Minibinder variants against a Mucilaginibacter ribosomal-protein-alanine N-acetyltransferase

Target sequence: MLNLPPYNEFPELQYDNIIMRQISTTDIANIIDICVYDGKWAVTAHDAQEILNKIDKDYQDGNSIHWGIVDIGKNIIVGSCGYYRGFDNDTGEMGFILKSEFRGKGYMLTAVNLAANYGLMDIGLKKVIAITSNRNIKTKNLLSRAGFEIDRVLADEDIQYKYC

Starting binder sequence: SLREIYERLLAAYERGDPSEELRREIDRLYDAVQEAMAKRGSKGIHPGDPLAELAREVAILRHAARQR

Backbone model:
Amino acid sequence: MLNLPPYNEFPELQYDNIIMRQISTTDIANIIDICVYDGKWAVTAHDAQEILNKIDKDYQDGNSIHWGIVDIGKNIIVGSCGYYRGFDNDTGEMGFILKSEFRGKGYMLTAVNLAANYGLMDIGLKKVIAITSNRNIKTKNLLSRAGFEIDRVLADEDIQYKYC
Amino acid sequence: SLREIYERLLAAYERGDPSEELRREIDRLYDAVQEAMAKRGSKGIHPGDPLAELAREVAILRHAARQR
Repeated sequence: MLNLPPYNEFPELQYDNIIMRQISTTDIANIIDICVYDGKWAVTAHDAQEILNKIDKDYQDGNSIHWGIVDIGKNIIVGSCGYYRGFDNDTGEMGFILKSEFRGKGYMLTAVNLAANYGLMDIGLKKVIAITSNRNIKTKNLLSRAGFEIDRVLADEDIQYKYC
Repeated sequence: SLREIYERLLAAYERGDPSEELRREIDRLYDAVQEAMAKRGSKGIHPGDPLAELAREVAILRHAARQR
């Protein structure tokens, strides 16, 4: 039996200098450039608030949980990571975004490992996957480093990775 | 390519081209990019996804052009 969202308290995750916490309205000004929903990016604070509302609805419906990635020393969100496509067949699909100025610094590797472990250990998932384009070399390298392996090749050059 | 069209339209915008034709070209590019995102099941956004990054850049350009 899965332990699905929503929870009484939003789970915070931490490793080293990284905290993963709930994204709130007070973060809007800092997250506009990483807000996207159903393929549409935020450009304004209003757009970002609307996207956050949709993400919160998915969380309340038990279909999603997303963390903001925070460096303790900077006290700002540098990216986001979580599960966004429900949990059918005890499987969670990860999505993640990192602000461009924080790429290559280990934030996303740590965040992905924290979220994957939470999915397996606390949600009770049997399988954690990520799907990316075969042309997305950066994400493929990140997933490999985080301990994902290629699971199967999908239509349109998409690759499904599975956390091992 | 959609990326090449974007770069041409961005350059025209940055040089101050005020024309409605530029704005309409940017809108057409935006629509084409959104259609491409929809076809690939655009729900999965990941770092370094070229189409997703282009979609963001075009959205920003479109917004800026509409403010002129």

All structures and binding effects below are a model's predictions, presumably reasonable but not measured.

1. With p.Ile45Val, predicted affinity is higher, and the variant becomes the parent, the design on which further mutations are made. Val45, in a binder loop, keeps isoleucine's contacts with target Val36, Trp41 and Ile97 and adds backbone hydrogen bonds to target Tyr84 and Phe96. The smaller side chain may let the loop settle closer.

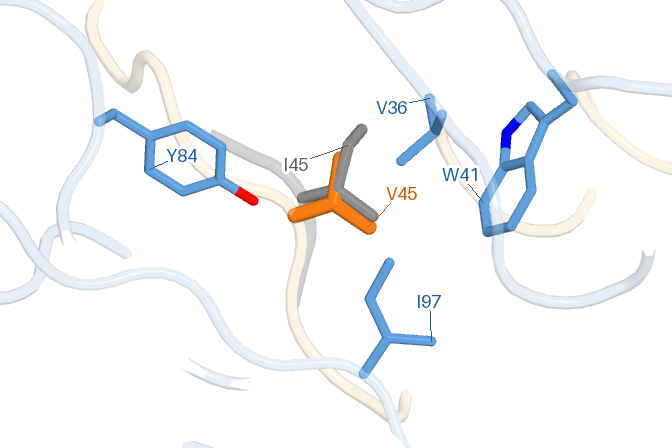
Close-up of p.Ile45Val (old side chain gray, new orange) with target Val36, Trp41, Tyr84 and Ile97 (blue). These views use one predicted model apiece and draw its polar contacts as dashes; some don't hold up in repeat predictions, and the text doesn't count them.

2. The loop mutation p.Ser42Lys gives much lower predicted affinity. Ser42 hydrogen-bonds to target Glu93 and the Ile131 backbone, whereas lysine contacts target Arg85 instead. A long, positive side chain probably fits this spot poorly.

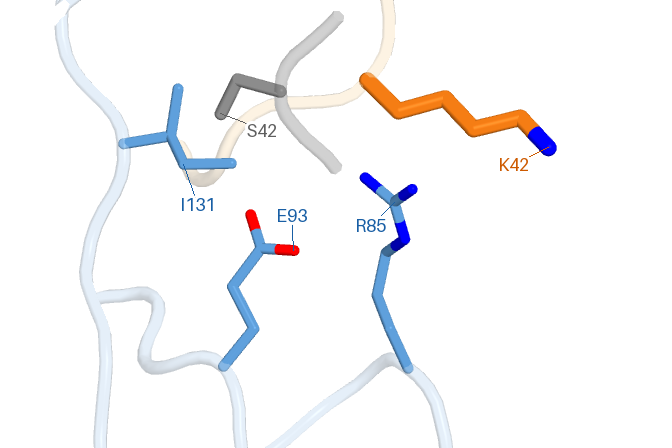
Close-up of p.Ser42Lys with target Arg85, Glu93 and Ile131.

3. Predicted affinity is lower for p.Gln34Asn, in the binder's second helix. Glutamine hydrogen-bonds to the backbone of target Gly39. Asparagine, one carbon shorter, apparently cannot reach it and rests against target Lys40.

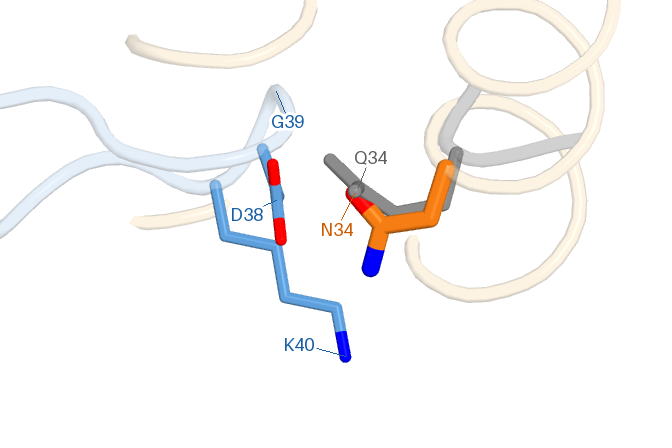
Close-up of p.Gln34Asn with target Asp38, Gly39 and Lys40.

4. At the same position, p.Gln34Tyr makes predicted affinity much lower. The ring lies against target Gly39 and Lys40 without forming the hydrogen bond, suggesting that bulk is no substitute for a well-placed amide.

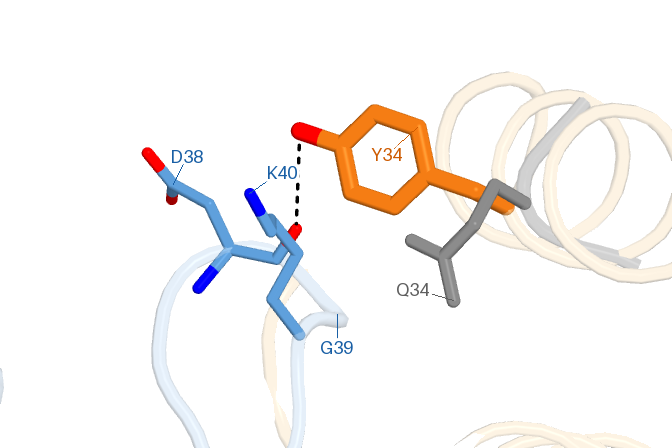
Close-up of p.Gln34Tyr with target Asp38, Gly39 and Lys40.

5. Combining p.Val45His, p.Arg56Met and p.His63Arg gives much lower predicted affinity, and the model cannot place the binder reliably. In the parent, Val45 occupies a hydrophobic patch, while third-helix Arg56 engages target Asp33 and Trp41 and His63 meets target Val43. A polar ring on that patch or the loss of arginine's hydrogen bond could be responsible.

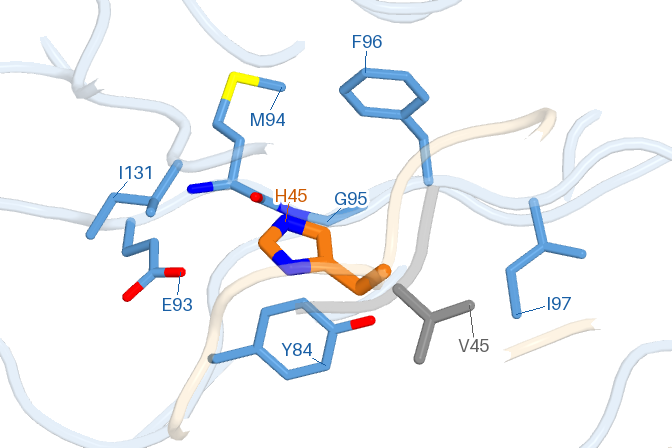
Close-up of p.Val45His, laid onto the parent's pose, with target Tyr84, Phe96 and Ile97.

6. For p.Pro47Ala, p.Ala55His and p.Ala59Asn together, predicted affinity is much lower, with no dependable binding geometry. The mutations remove a loop proline that lies against target Phe96 and enlarge two helical alanines that graze target Gly39, Trp41 and Val43. Their individual effects are unresolved.

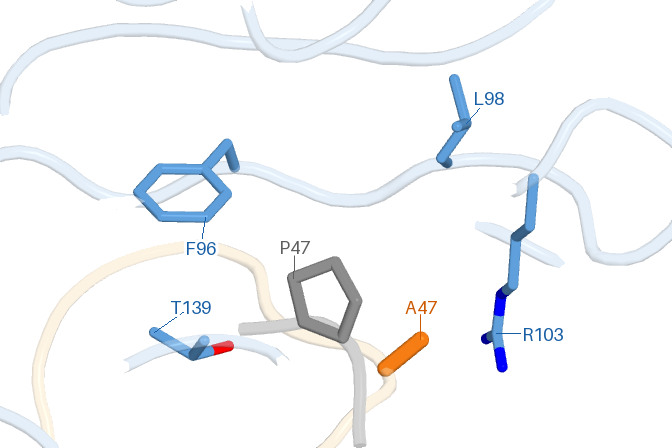
Close-up of p.Pro47Ala, laid onto the parent's pose, with target Phe96, Leu98 and Thr139.

7. The mutation p.Asp49Lys leaves predicted affinity much lower and the binder's placement uncertain. Asp49, in the loop, only brushes target Asn136, so its contacts do not explain the size of the effect. Charge reversal may contribute.

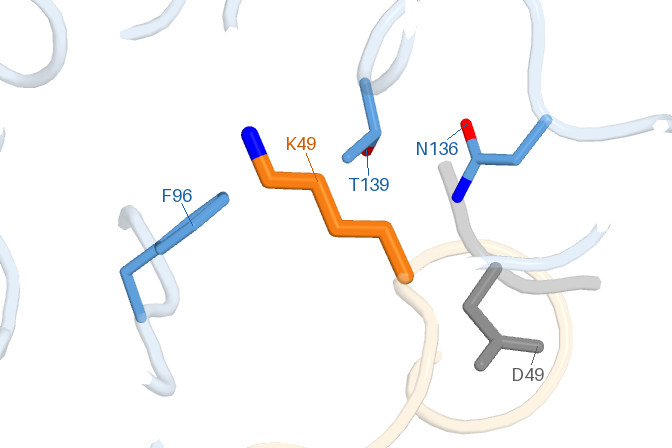
Close-up of p.Asp49Lys with target Phe96, Asn136 and Thr139.

8. Predicted affinity is much lower with p.Gly41Phe. The glycine's backbone hydrogen bond to target Asp158 gives way to a glancing contact with target Arg85, and binder Ser42 and Lys43 also lose interactions. The large ring seems to displace this part of the loop.

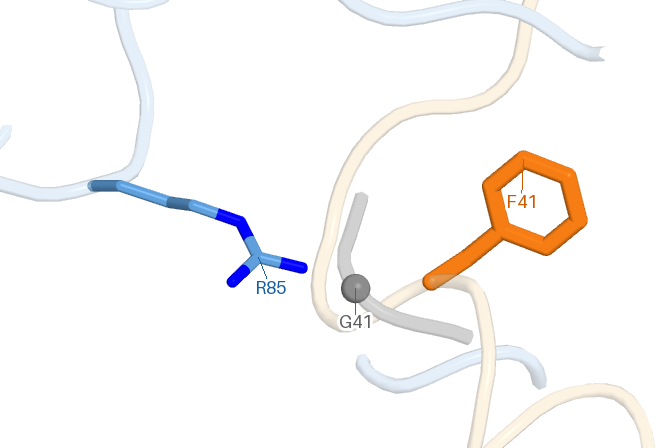
Close-up of p.Gly41Phe with target Arg85, the old binder laid onto the new pose.

9. A variant carrying p.Gly41Phe, p.Lys43Thr and p.Val45Asp has much lower predicted affinity. The binder shifts: Phe41 bonds through its backbone to target Tyr84 and Arg85, and Thr43 lacks lysine's contacts with target Glu93. Asp45 forms a salt bridge with target Arg103 but loses target Val36, Trp41 and the Phe96 backbone bond. Since p.Gly41Phe is costly alone, the other mutations' share is unclear.

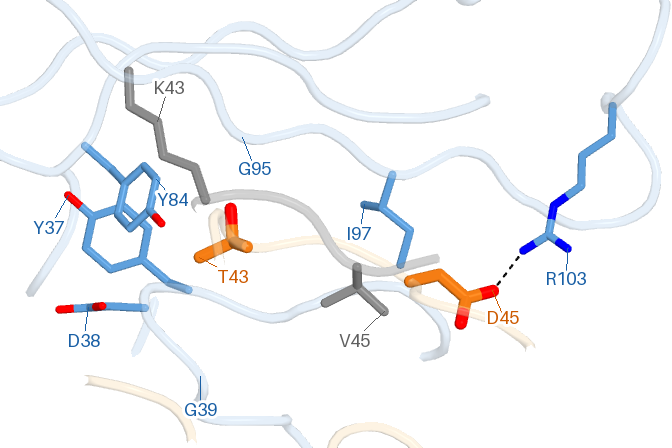
Close-up of p.Val45Asp and p.Lys43Thr with target Tyr84, Ile97 and Arg103, the old binder laid onto the new pose.

10. Pairing p.Gln34Met with p.Lys43Tyr results in much lower predicted affinity. Methionine cannot donate the hydrogen bond to target Gly39. Tyr43 lies against target Asp38, Tyr84 and Arg85 but gives up target Glu93, a natural partner for a positive side chain. Either loss could matter.

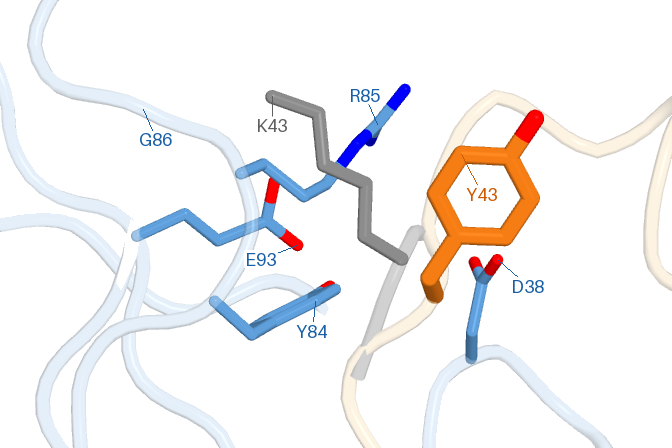
Close-up of p.Lys43Tyr with target Asp38, Tyr84, Arg85 and Glu93.

11. With p.Val45Ile and p.Asp49Glu, predicted affinity is lower. The longer Glu49 gains hydrogen bonds to target Thr132, Ser133 and Asn136, but Ile45 loses valine's contacts with target Trp41 and Tyr84. The result agrees with the preference for valine in variant 1, although glutamate's own effect is unknown.

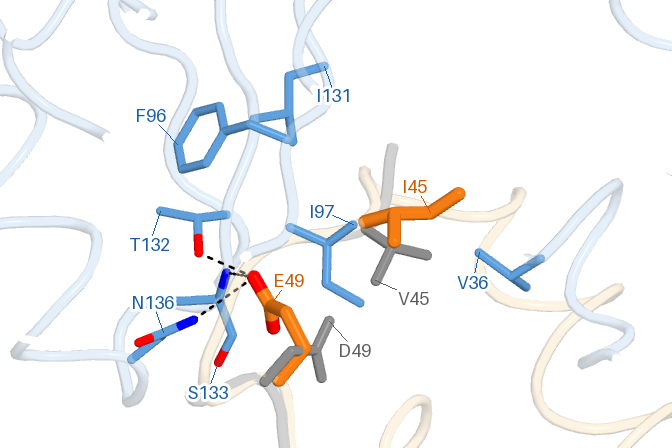
Close-up of p.Val45Ile and p.Asp49Glu with target Val36, Ile97, Thr132 and Asn136.

12. Predicted affinity is higher for p.Gly41Pro with p.His46Gln, and both are carried forward. Pro41 trades the hydrogen bond to target Asp158 for close contact with that residue and target Leu154. Where His46 rests against target Phe96 and Thr139, glutamine hydrogen-bonds to the backbones of target Met94, Phe96 and Ile131. Its flexible amide, both donor and acceptor, plausibly suits these strands, while compact proline may fit where phenylalanine does not. Neither mutation is tested alone.

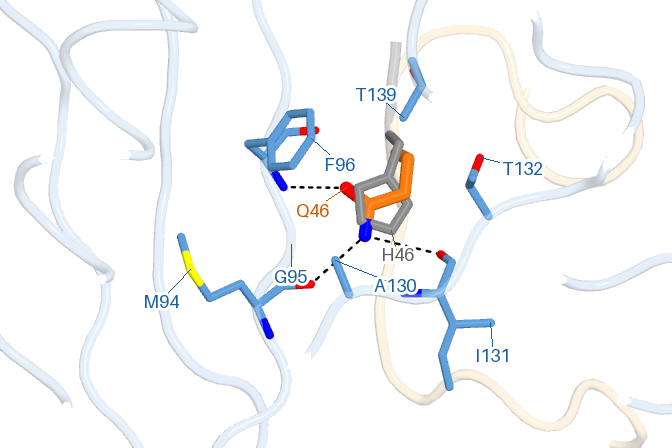
Close-up of p.His46Gln with target Met94, Phe96, Ile131 and Thr132.

13. The set p.Gly44Ala, p.Pro47Asp and p.Ala55Asn leaves predicted affinity essentially unchanged, and the parent is retained. Ala44 sits more snugly against target Tyr84 and Glu93. Asp47 adds a salt bridge to target Arg103 and hydrogen bonds to the Phe96 and Leu98 backbones, and Asn55 bonds to the target's Gly39 backbone. Binder Gln34 and Met37 lose their hold on that glycine, possibly offsetting the gains.

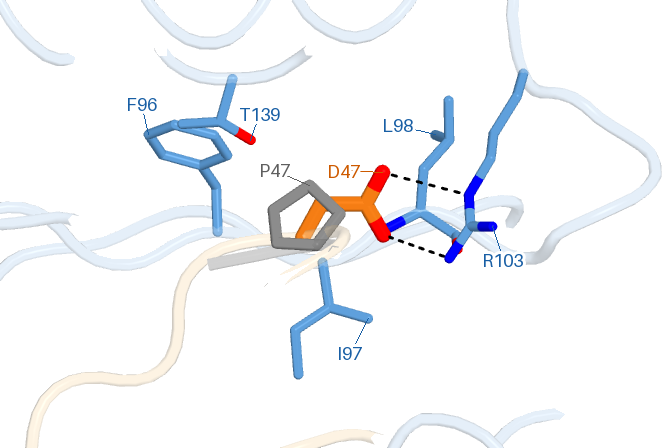
Close-up of p.Pro47Asp with target Phe96, Leu98 and Arg103.

14. Introducing p.Ala52Ser, p.Glu53Tyr and p.Ala59Leu into the third helix makes predicted affinity much lower, and no reliable complex emerges. In the parent, the Ala52 backbone bonds to target Trp41, Glu53 has no stable partner and Ala59 skims target Val43. All three side chains grow, so crowding is possible, but the contacts identify no cause.

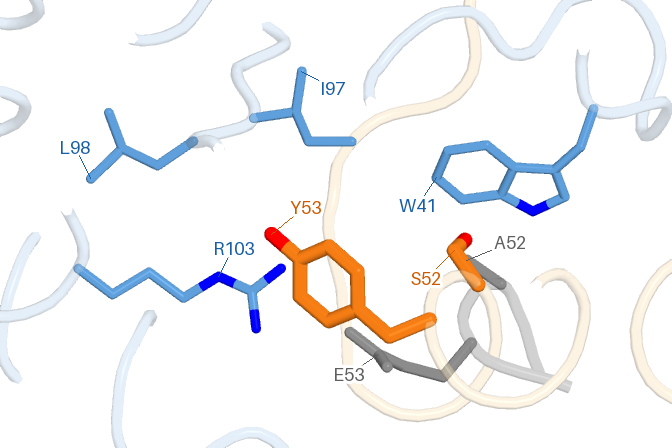
Close-up of p.Glu53Tyr and p.Ala52Ser with target Trp41, Ile97, Leu98 and Arg103.

15. Together, p.Ser42Gly, p.Gly44Ala and p.Pro47Asp give higher predicted affinity and form the new parent. Gly42 gives up serine's hydrogen bond to target Glu93, but the Ala44 backbone now bonds to that residue. Asp47 again engages target Phe96, Leu98 and Arg103, keeping proline's backbone bonds to target Asn136 and Thr139. The difference from variant 13 may reflect a more pliable loop with Gly42, the retention of Ala55, or both.

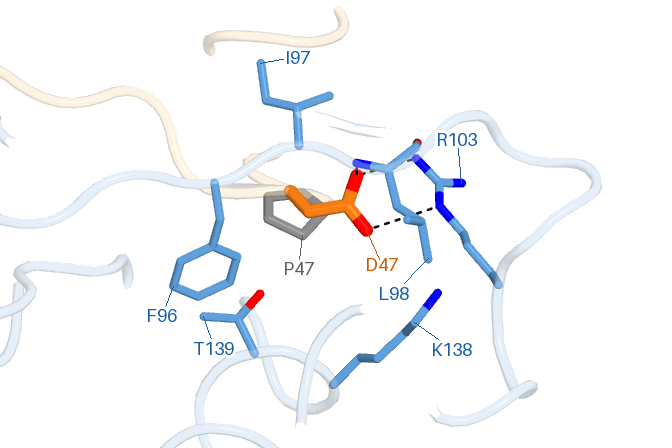
Close-up of p.Pro47Asp with target Phe96, Leu98, Arg103 and Thr139.

16. Predicted affinity is much lower with p.Lys43Gln, p.Ala55Gly and p.Arg56Glu, and the binder's position cannot be determined. The parent's Lys43 contacts target Arg85 and Glu93, Ala55 grazes target Trp41, and Arg56 engages target Asp33 and Trp41. Removing positive charge near acidic residues may be unfavorable, and glycine may weaken the helix.

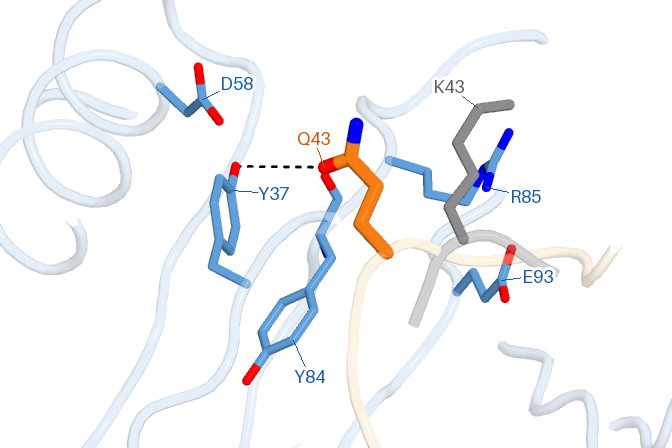
Close-up of p.Lys43Gln with target Tyr84, Arg85 and Glu93.

Variant 15 is the best design overall, with a confidently modelled interface and much higher predicted affinity than the starting binder. It carries p.Gly41Pro, p.Ser42Gly, p.Gly44Ala, p.Ile45Val, p.His46Gln and p.Pro47Asp.

Final binder sequence: SLREIYERLLAAYERGDPSEELRREIDRLYDAVQEAMAKRPGKAVQDGDPLAELAREVAILRHAARQR

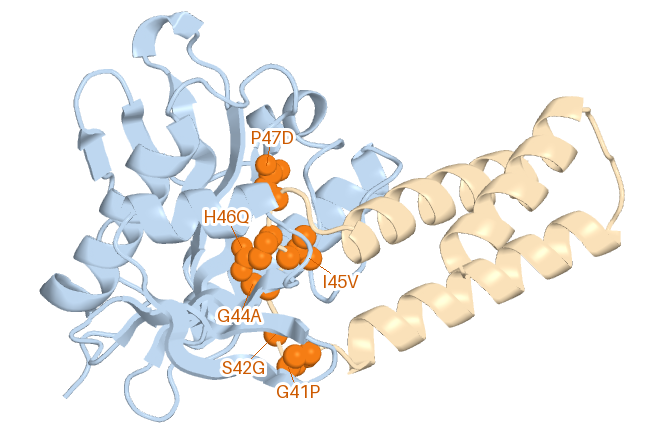
The final complex, with the target pale blue, the binder pale orange and side chains that differ from the start as orange spheres.

For this target, the predictions favor a binder loop that lies close against the strands around target Phe96. At binder position 45, they favor a small hydrophobic valine against target Val36 and Ile97. Beside it, they favor an amide at 46 for the target's backbone, an acid at 47 for target Arg103, and compact residues at 41, 42 and 44, although these arise only in combinations. On the helices, they favor keeping Gln34 to reach target Gly39. Arg56, against target Asp33 and Trp41, and the loop's Lys43 also appear worth keeping, though neither is changed alone.

The predictions disfavor phenylalanine at binder position 41, lysine at 42 or 49, and shorter or aromatic replacements at 34. More tentatively, they argue against polar residues at 45 and larger ones at 52 and 59. New hydrogen bonds and salt bridges alone do not ensure higher predicted affinity when existing contacts are lost.